# Reshaping an antibody Fv against a ribokinase-family sugar kinase

The starting design is an antibody Fv that sits against a mostly helical surface of its target, a sequence from a Pseudomonadota sugar/nucleoside kinase of the ribokinase family, possibly a single domain.

Target: MTNDKYDFDKEVNITLSQAKMAILMEICTKIARFGLAPEEEHVLREIESAAESEIDFIFDPDYKSMMESIRSKLRAELDL

Starting design: VH: QVQLQESGPGLVAPSQSLSITCTVSGFPLSLLYMNWVRQPPGKGLEWLGMILRKGNTLYNSALKSRLSISKDNSKSQVFLKMNSLHTDDTARYYCARFQFRAFAYWGQGTTLTVSS VL: DIVLTQSPASLSASVGETVTITCRASGNIDYFLAWYQQKQGKSPQLLVYSASSRIDGVPSRFSGSGSGTQYSLKINSLQPEDFGSYYCQHVLGGTFTFGGGTKLEIK

Predicted starting complex, target first:
């Protein structure tokens, strides 16, 4: 889809660490319970699927404790 | 979109080995997390194992000593091998694609009967 | 290791009724729960992931809900094609647990 000024179908790339991708995946799961419009749900599914595919530790038995460490470290960095 | 089809021997004797193939089409296998699940007649679903995109594997701990999962991305095939078969291994065996923290696509399954 | 307990194990209902199937986890699974329908002789089909997100093509009469350790699948206005078995599943952090199943029979 395009108009005279913009190509809305232009693909873009973003780079996030695996830690941030895992938080993003968990955000997508939380948001799903709030009743989204169909187009929002479609985009959320796409992001959620991409995030889960790139997280090396998603199947690790220690996933929960790793996430606790990830969130704690990120929170500490933001306080700086 | 992605299609999965299992093929296997159908009937195998106790103590022998099982080899089942899942053929994947409609999407590159190299990008998928693939799972094996079985279902004994009249019973529930039991996860057997998963092969990750890079080829590492995870197994059901109760069956780990008897299972081997591998794949060939160029042939778009995933393989399940199980040793030392018992009659209790009689089941329908499915391959399934992991997506959305679930198994979003399933093959039709192939029945294995372990009998003398 | 997470254990999922489904209830009831079997259920009979008439066309047009509303039914609810439950899945209880032995620990918090934070909405990482899927629901499957399996008609007799067929493969399981994913209905709902992440507790409440319907897969494309799943009728809106199916709805998932819940949080923490308790989750439900509700089927409004039951149709003849809805009979079969239903399974919940949790897949995250090395856990690949299915519930024991609920058999839904049409009266």
């Amino acid at each position: 889809m395009t108009n005279d000024k913009y190509d809305f179908d232009k693909e873009v790339n973003i780079t996030l660490s695996q830690a941030k991708m895992a938080i993003l995946m968990e955000i997508c799961t939380k948001i799903a319970r709030f009743g989204l419009a169909p187009e929002e749900e479609h985009v959320l599914r796409e992001i959620e699927s991409a995030a889960e595919s790139e997280i090396d530790f998603i199947f690790d038995p220690d996933y929960k404790s790793m996430m606790e460490s990830i969130r704690s470290k990120l929170r500490a960095e933001l306080d700086l | 979109q992605v299609q999965l089809q299992e093929s296997g021997p159908g009937l195998v004797a106790p103590s022998q080995s099982l080899s089942i193939t899942c053929t994947v089409s409609g999407f590159p296998l190299s990008l998928l997390y693939m799972n094996w699940v079985r279902q004994p007649p009249g019973k529930g679903l039991e996860w057997l194992g998963m092969i990750l995109r890079k080829g590492n594997t995870l197994y059901n701990s109760a069956l780990k000593s008897r299972l081997s999962i591998s794949k060939d991305n160029s042939k778009s095939q995933v393989f399940l091998k199980m040793n030392s078969l018992h009659t209790d291994d009689t089941a329908r065996y499915y391959c399934a694609r992991f997506q959305f923290r679930a198994f979003a696509y399933w093959g039709q399954g192939t029945t294995l009967t372990v009998s003398s | 290791d997470i254990v999922l307990t489904q209830s009831p194990a079997s259920l009979s209902a008439s066309v047009g009724e509303t039914v609810t199937i439950t899945c209880r986890a032995s620990g918090n699974i934070d909405y990482f729960l899927a629901w499957y329908q399996q008609k007799q002789g067929k493969s399981p089909q994913l209905l709902v992931y992440s507790a409440s997100s319907r897969i494309d093509g799943v009728p809106s009469r199916f709805s998932g809900s819940g949080s923490g350790t308790q989750y439900s699948l509700k089927i409004n206005s039951l149709q003849p094609e809805d009979f079969g078995s239903y399974y919940c599943q949790h897949v995250l952090g090395g856990t690949f647990t299915f519930g024991g199943g609920t058999k839904l029979e049409i009266k």

HC and LC mark residues of the Fv's heavy and light chains, numbered sequentially along each chain rather than by an antibody scheme. The structures are models, and every verdict on whether a swap helps, harms or maintains binding comes from computation rather than experiment.

Target F59 rests among HC Y33, M50, L52, L58 and F98 and LC F96. CDR-H3 lies along the helix bearing target R45, E48, S49 and E52, and HC R53 pairs with target E54. On the other side, LC Y31 meets target R33, CDR-L2 reaches target R45, and LC G93 and G94 make backbone hydrogen bonds with target I58 and F59.

## HC R53T, HC F98R and LC Y31Q

The mutant combining HC R53T, HC F98R and LC Y31Q underperforms the starting design in silico. It cannot be placed reliably on the target, so only the old contacts offer clues. HC R53 forms a salt bridge with target E54, HC F98 lies against target E52 and F59, and LC Y31 hydrogen-bonds to target R33. Putting a charge beside the F59 ring may be costly, but any of the swaps could be responsible.

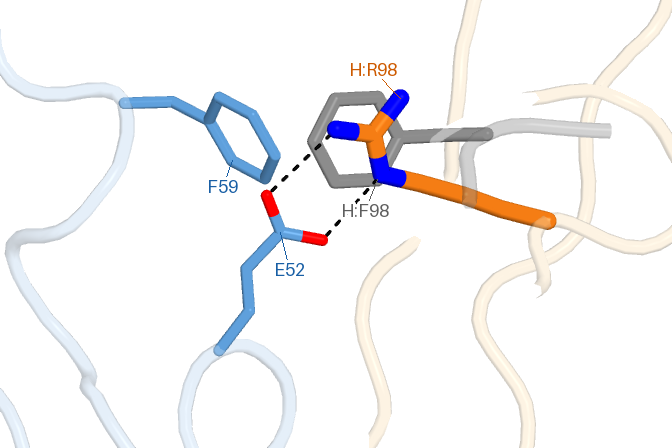
HC F98R beside target E52 and F59, with the old side chain in gray, the new one in orange and the target's residues in blue. Dashes in these pictures mark polar contacts in a single prediction; the text goes by what most predictions agree on, which may be fewer bonds.

## HC A102G

HC A102G is predicted to weaken binding. This CDR-H3 alanine makes no consistent contact with the target, and the mutant's placement is uncertain, so contacts do not explain the result. Glycine may loosen a loop whose preceding residues do touch the target.

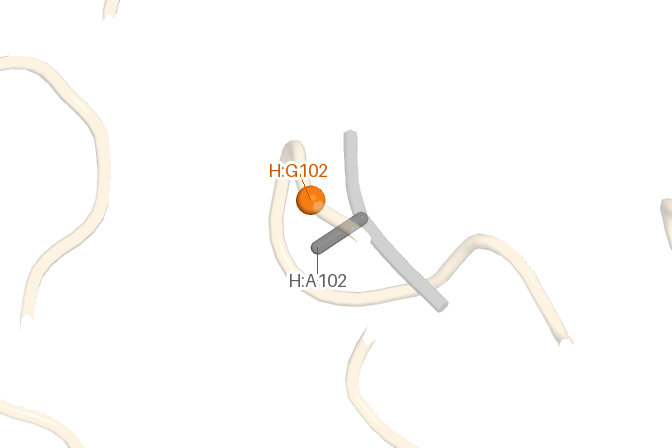
HC A102G, with no target residue near enough to be drawn.

## HC Q99N in the starting design

With HC Q99N, the Fv is a far poorer predicted binder. The CDR-H3 glutamine hydrogen-bonds to target S49, and asparagine offers the same amide on a side chain one methylene shorter. Reach could matter in this setting, but without a dependable model of the mutant complex we cannot say that the bond breaks. The starting design remains the best design so far.

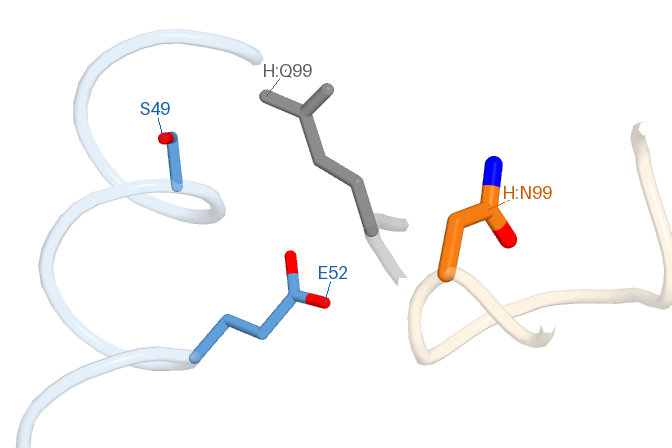
HC Q99N with target S49 and E52.

## HC Y33R, HC F100Y and LC Y49N

Together, HC Y33R, HC F100Y and LC Y49N are predicted to strengthen binding greatly. In CDR-H1, tyrosine at HC 33 touches target F59 and hydrogen-bonds to the backbone of target S53. Arginine keeps both interactions, adds bonds to the backbone of target E52 and I55, and forms a salt bridge with target D56. Its guanidinium group suits a place where a helix ends and exposed carbonyls lie near a carboxylate.

HC Y100 makes the same contacts as the phenylalanine, with target R45, S49 and E52. At framework position LC 49, asparagine replaces a ring contact with target R45 by hydrogen bonds to target R45 and E48. Elsewhere, HC F98 reaches target I58 and LC S50 and S52 engage target T29 and A32, while LC D56 loses its salt bridge to target R45.

The arginine is an attractive explanation, but this mutant does not isolate it. All three swaps are carried forward.

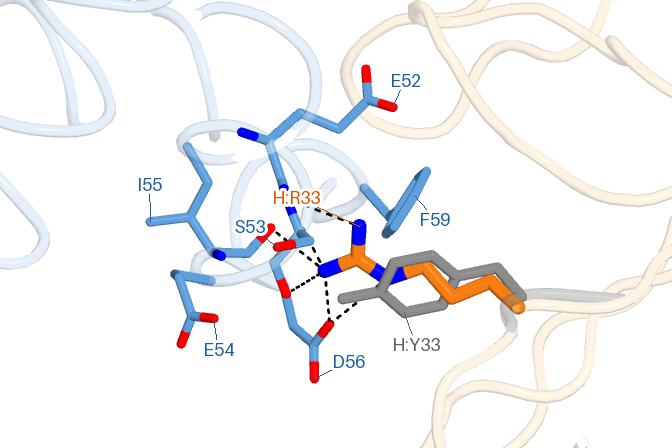
HC Y33R with target E52, S53, E54, I55, D56 and F59.

## HC L52H, LC D30G and LC D56L

A mutant carrying HC L52H, LC D30G and LC D56L is far inferior by the score. In CDR-H2, HC L52 touches target D56 and F59, whereas histidine retains only F59. The salt bridge from HC R33 to target D56 also disappears, as do the contacts of HC F98 with target I58 and HC Y100 with target S49.

The two LC aspartates only graze the target in this model, and their replacements add nothing substantial. Histidine may disturb the neighbouring arginine's network, though the blame cannot be divided.

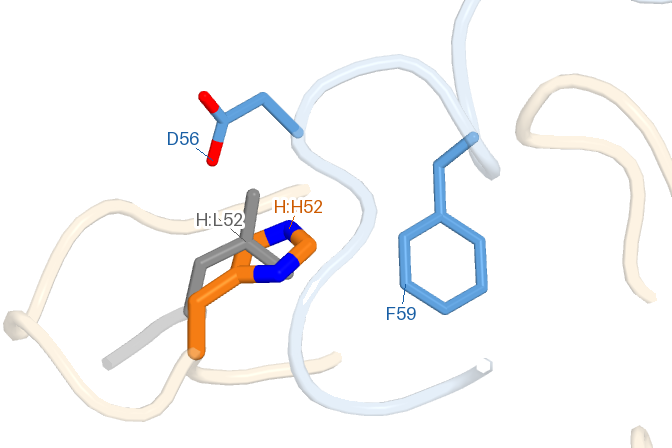
HC L52H with target D56 and F59.

## LC G94N

LC G94N leaves predicted binding about the same. The CDR-L3 glycine here only brushes target F59, D60 and P61, while asparagine makes a backbone hydrogen bond with target F59 and leans on target P61. LC D56 regains target R45, but HC F98 loses target I58 and HC R101 loses some of its hold on target T29 and E48. Gains and losses seem to cancel, and glycine stays.

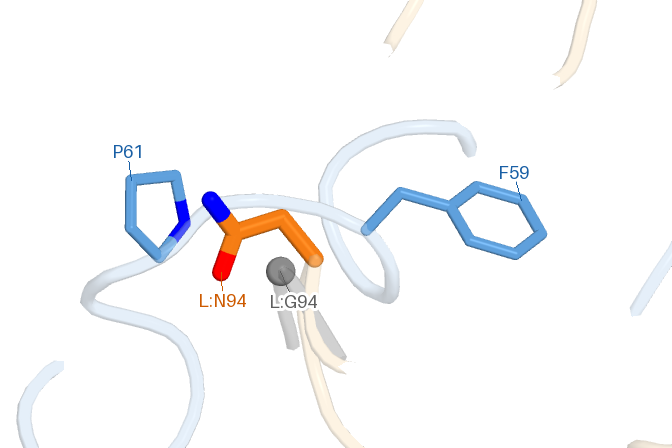
LC G94N with target F59 and P61.

## HC Y100F, LC N28L and LC V91L

Combining HC Y100F with LC N28L and LC V91L is predicted to impair binding. HC F100 keeps target R45 and E52 but loses target S49. In CDR-L1, leucine at LC 28 gives up a backbone hydrogen bond to target K64. In CDR-L3, the larger LC L91 reaches target F59 more fully, yet its neighbour LC L92 loses target Y63, and the HC R101 salt bridge to target E52 goes too. Extra bulk near F59 may shift the surrounding contacts, but no single swap is shown to be the cause.

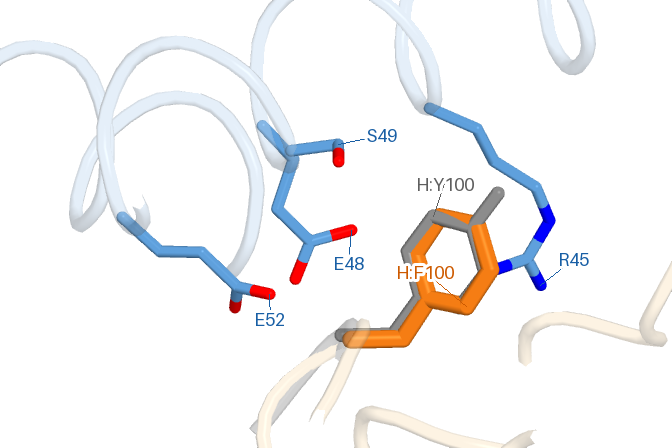
HC Y100F with target R45, E48, S49 and E52.

## HC R101L

HC R101L outperforms the best design so far in silico. The CDR-H3 arginine looks well matched, forming salt bridges with target E48 and E52 and a hydrogen bond to target T29. Leucine gives these up, and LC N49 and S50 lose their bonds to target E48 as well. It keeps the backbone hydrogen bond to target E52 and nestles against target M25, E48 and E52.

The likely reading is that this site prefers a compact nonpolar group against methionine and the aliphatic stems of the glutamates. Salt bridges may not repay the cost of stripping water from an arginine here. The leucine is carried forward.

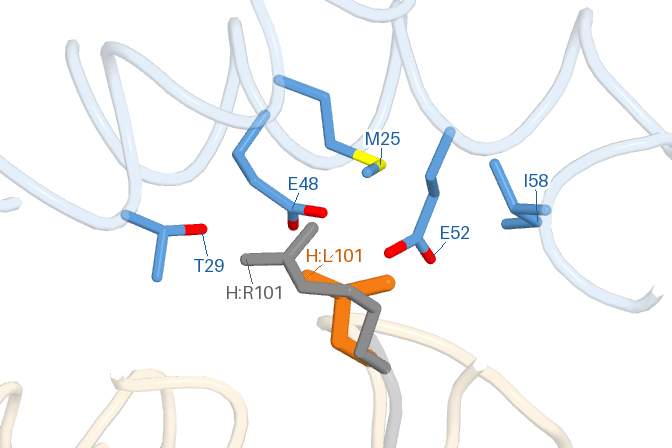
HC R101L with target M25, T29, E48, E52 and I58.

## HC Q99N alongside HC L101

Made in the current design, HC Q99N performs much like its parent in silico. Asparagine hydrogen-bonds to target S49 just as glutamine does, so the shorter amide can reach. The large predicted penalty in the starting design therefore depends on context, and perhaps the remodelled interface now holds the loop well enough to absorb the swap. Glutamine is retained.

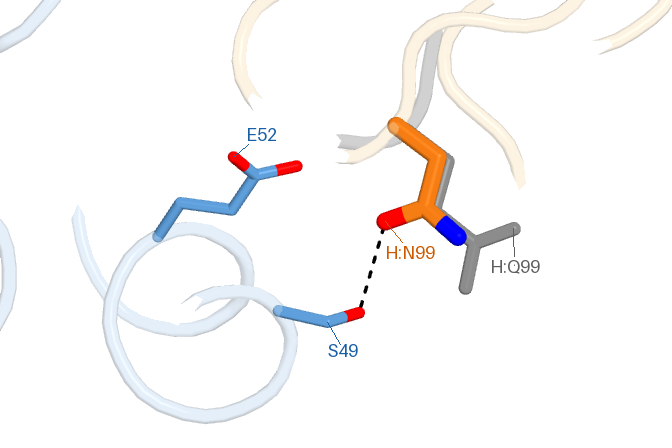
HC Q99N with target S49 and E52.

## LC S52A

LC S52A yields a better predicted binder. The CDR-L2 serine hydrogen-bonds to the backbone of target A32 and R33, while alanine only skims those residues and target E41. The contacts do not explain the gain. Possibly the hydroxyl's bonds are worth less than the water it must shed to make them. This mutant becomes the best design so far.

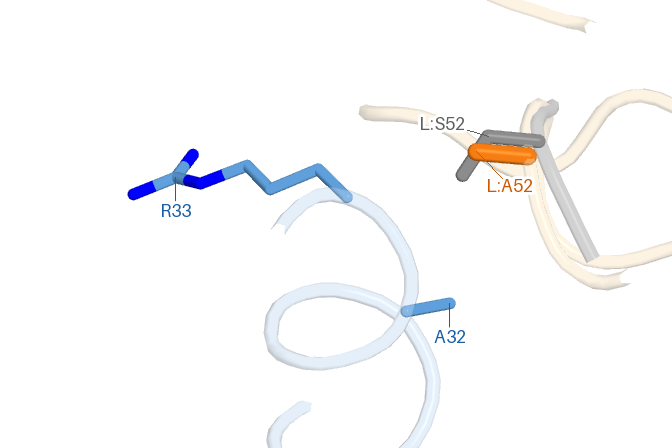
LC S52A with target A32 and R33.

## LC D56R

By the score, LC D56R is inferior. In the current model, this CDR-L2 aspartate hydrogen-bonds to target H42 and forms a salt bridge with target R45. Arginine finds no lasting partner, and adjacent LC I55 loses target R45, although LC S53 gains a backbone bond to it. Bringing a positive charge toward the target's arginine plausibly turns attraction into repulsion.

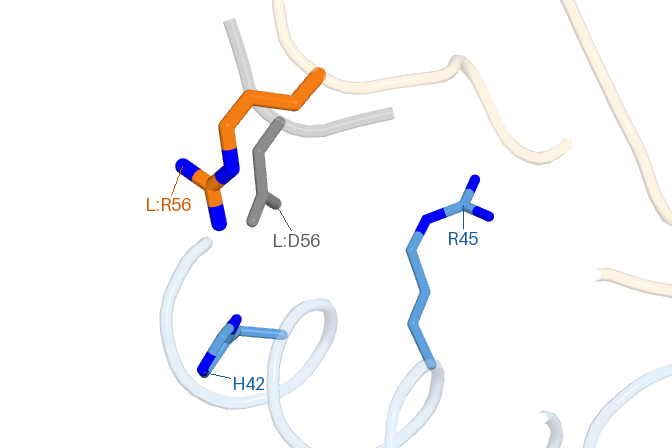
LC D56R with target H42 and R45.

## HC F98Y, LC I55L and LC G93H

The mutant with HC F98Y, LC I55L and LC G93H underperforms in silico. Tyrosine at HC 98 keeps target E52 and F59 but loses target I58, while leucine at LC 55 touches target R45 as isoleucine does. Histidine at LC 93 reaches target Y63 and K64 but forfeits the backbone hydrogen bond to target I58. Two swaps thus withdraw from the same isoleucine, which may account for the decline, though neither is tested alone.

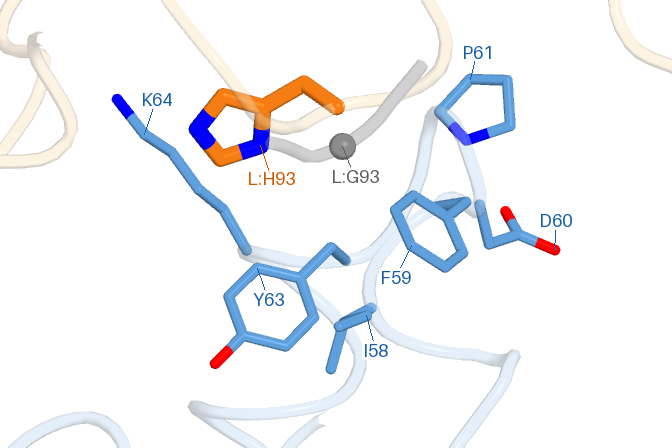
LC G93H with target I58, F59, D60, P61, Y63 and K64.

## HC Y100G, HC L101K and LC A52S

HC Y100G, HC L101K and LC A52S together are predicted to weaken binding sharply. Glycine keeps the backbone bond to target E52 but has no ring to cover target R45 and S49. Lysine forms a salt bridge with target E48 and a hydrogen bond to target T29, while losing its own backbone bond to target E52. LC S52 again bonds to the backbone of target A32.

Returning a charge to HC 101 and a hydroxyl to LC 52 runs against two earlier predicted gains, and removing the ring probably adds to the cost.

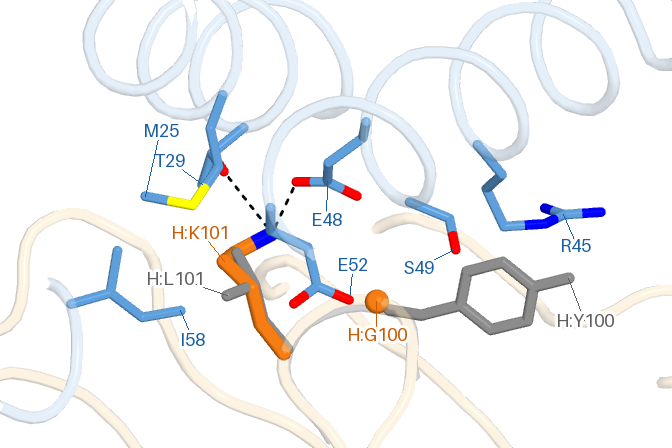
HC L101K and HC Y100G with target M25, T29, R45, E48, S49, E52 and I58.

## HC Y100F

On its own, HC Y100F makes no appreciable difference to predicted binding. Either ring lies against target R45 and S49, and the backbone bond to target E52 persists, so the hydroxyl appears dispensable. Allowing for the different backgrounds, this suggests that the earlier gain with F100Y came from HC Y33R or LC Y49N, and the earlier loss with Y100F from LC N28L or V91L. Tyrosine stays.

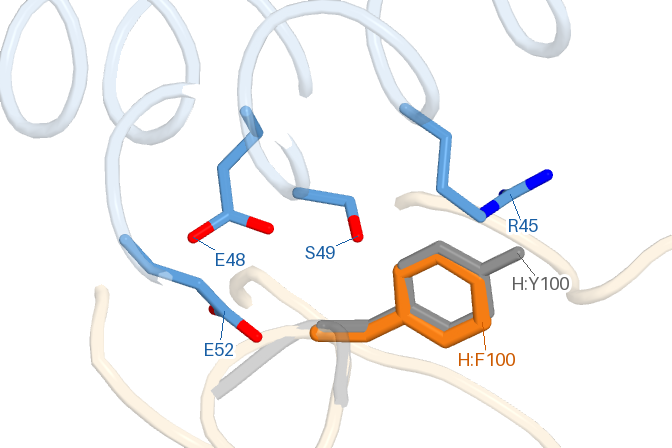
HC Y100F with target R45, E48, S49 and E52.

## LC S53D, LC G93R and LC F96P

With LC S53D, LC G93R and LC F96P, the Fv is a much poorer predicted binder. No trustworthy arrangement of the complex emerges. In the parent, LC S53 hydrogen-bonds to target R45, LC G93 pairs with the backbone of target I58, and LC F96 lines the pocket for target F59. Proline removes an aromatic wall and arginine may crowd CDR-L3, but their effects cannot be separated from that of the aspartate.

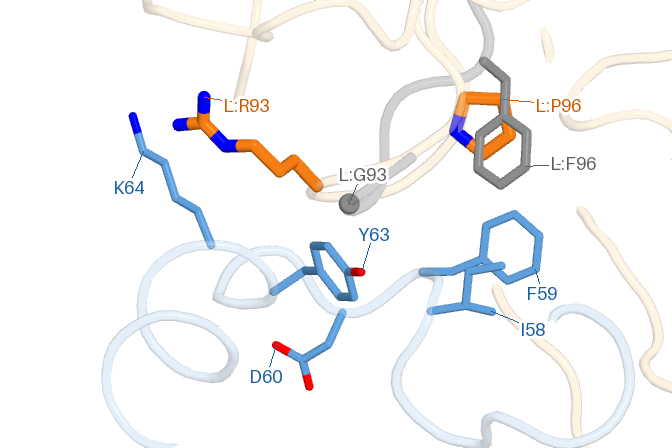
LC G93R and LC F96P with target I58, F59, D60, Y63 and K64.

## LC Y31T

LC Y31T is predicted to impair binding. The CDR-L1 tyrosine lies along target K30 and R33 and hydrogen-bonds to the latter, whereas threonine makes only glancing contact with target T29. An aromatic face suits long, cationic side chains, and threonine seems too short to substitute despite its hydroxyl.

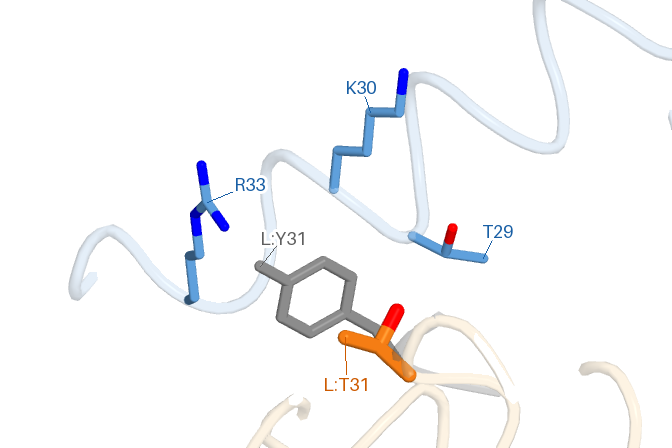
LC Y31T with target T29, K30 and R33.

## The resulting design

The best design overall carries HC Y33R, F100Y and R101L with LC Y49N and S52A. It far outperforms the starting design in silico, and its interface is modelled with confidence.

Final design: VH: QVQLQESGPGLVAPSQSLSITCTVSGFPLSLLRMNWVRQPPGKGLEWLGMILRKGNTLYNSALKSRLSISKDNSKSQVFLKMNSLHTDDTARYYCARFQYLAFAYWGQGTTLTVSS VL: DIVLTQSPASLSASVGETVTITCRASGNIDYFLAWYQQKQGKSPQLLVNSAASRIDGVPSRFSGSGSGTQYSLKINSLQPEDFGSYYCQHVLGGTFTFGGGTKLEIK

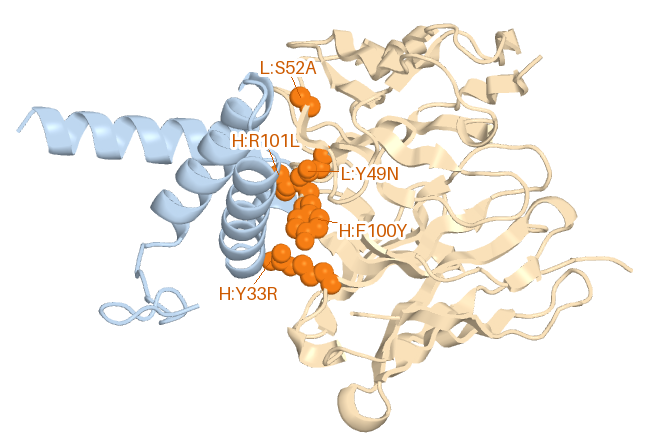
The whole final complex, with the target in pale blue, the binder in pale orange and side chains that differ from the start as orange spheres.

## What this target wants from a binder

The predictions favor a largely nonpolar pocket around target F59, built from HC M50, L52, L58 and F98 and LC F96. At its rim, HC R33 engages target D56 and the nearby backbone, and HC R53 pairs with target E54. Glycine at LC 93 preserves backbone pairing with target I58, while LC 94 also accepts asparagine.

Along the helices, they favor an amide at HC 99 for target S49, with glutamine the safer choice, either tyrosine or phenylalanine at HC 100, and leucine at HC 101 against target M25. The light chain does best with tyrosine at LC 31 for target K30 and R33, alanine at LC 52, and aspartate at LC 56 for target H42 and R45.

They disfavor positive charge at HC 101 or LC 56, trimming the ring at LC 31, and glycine at HC 102. Alterations to the F59 pocket or LC G93 also look risky, although that evidence comes only from combined swaps. Extra polar contacts are no guarantee of stronger predicted binding here, since both single swaps that improve it remove hydrogen bonds.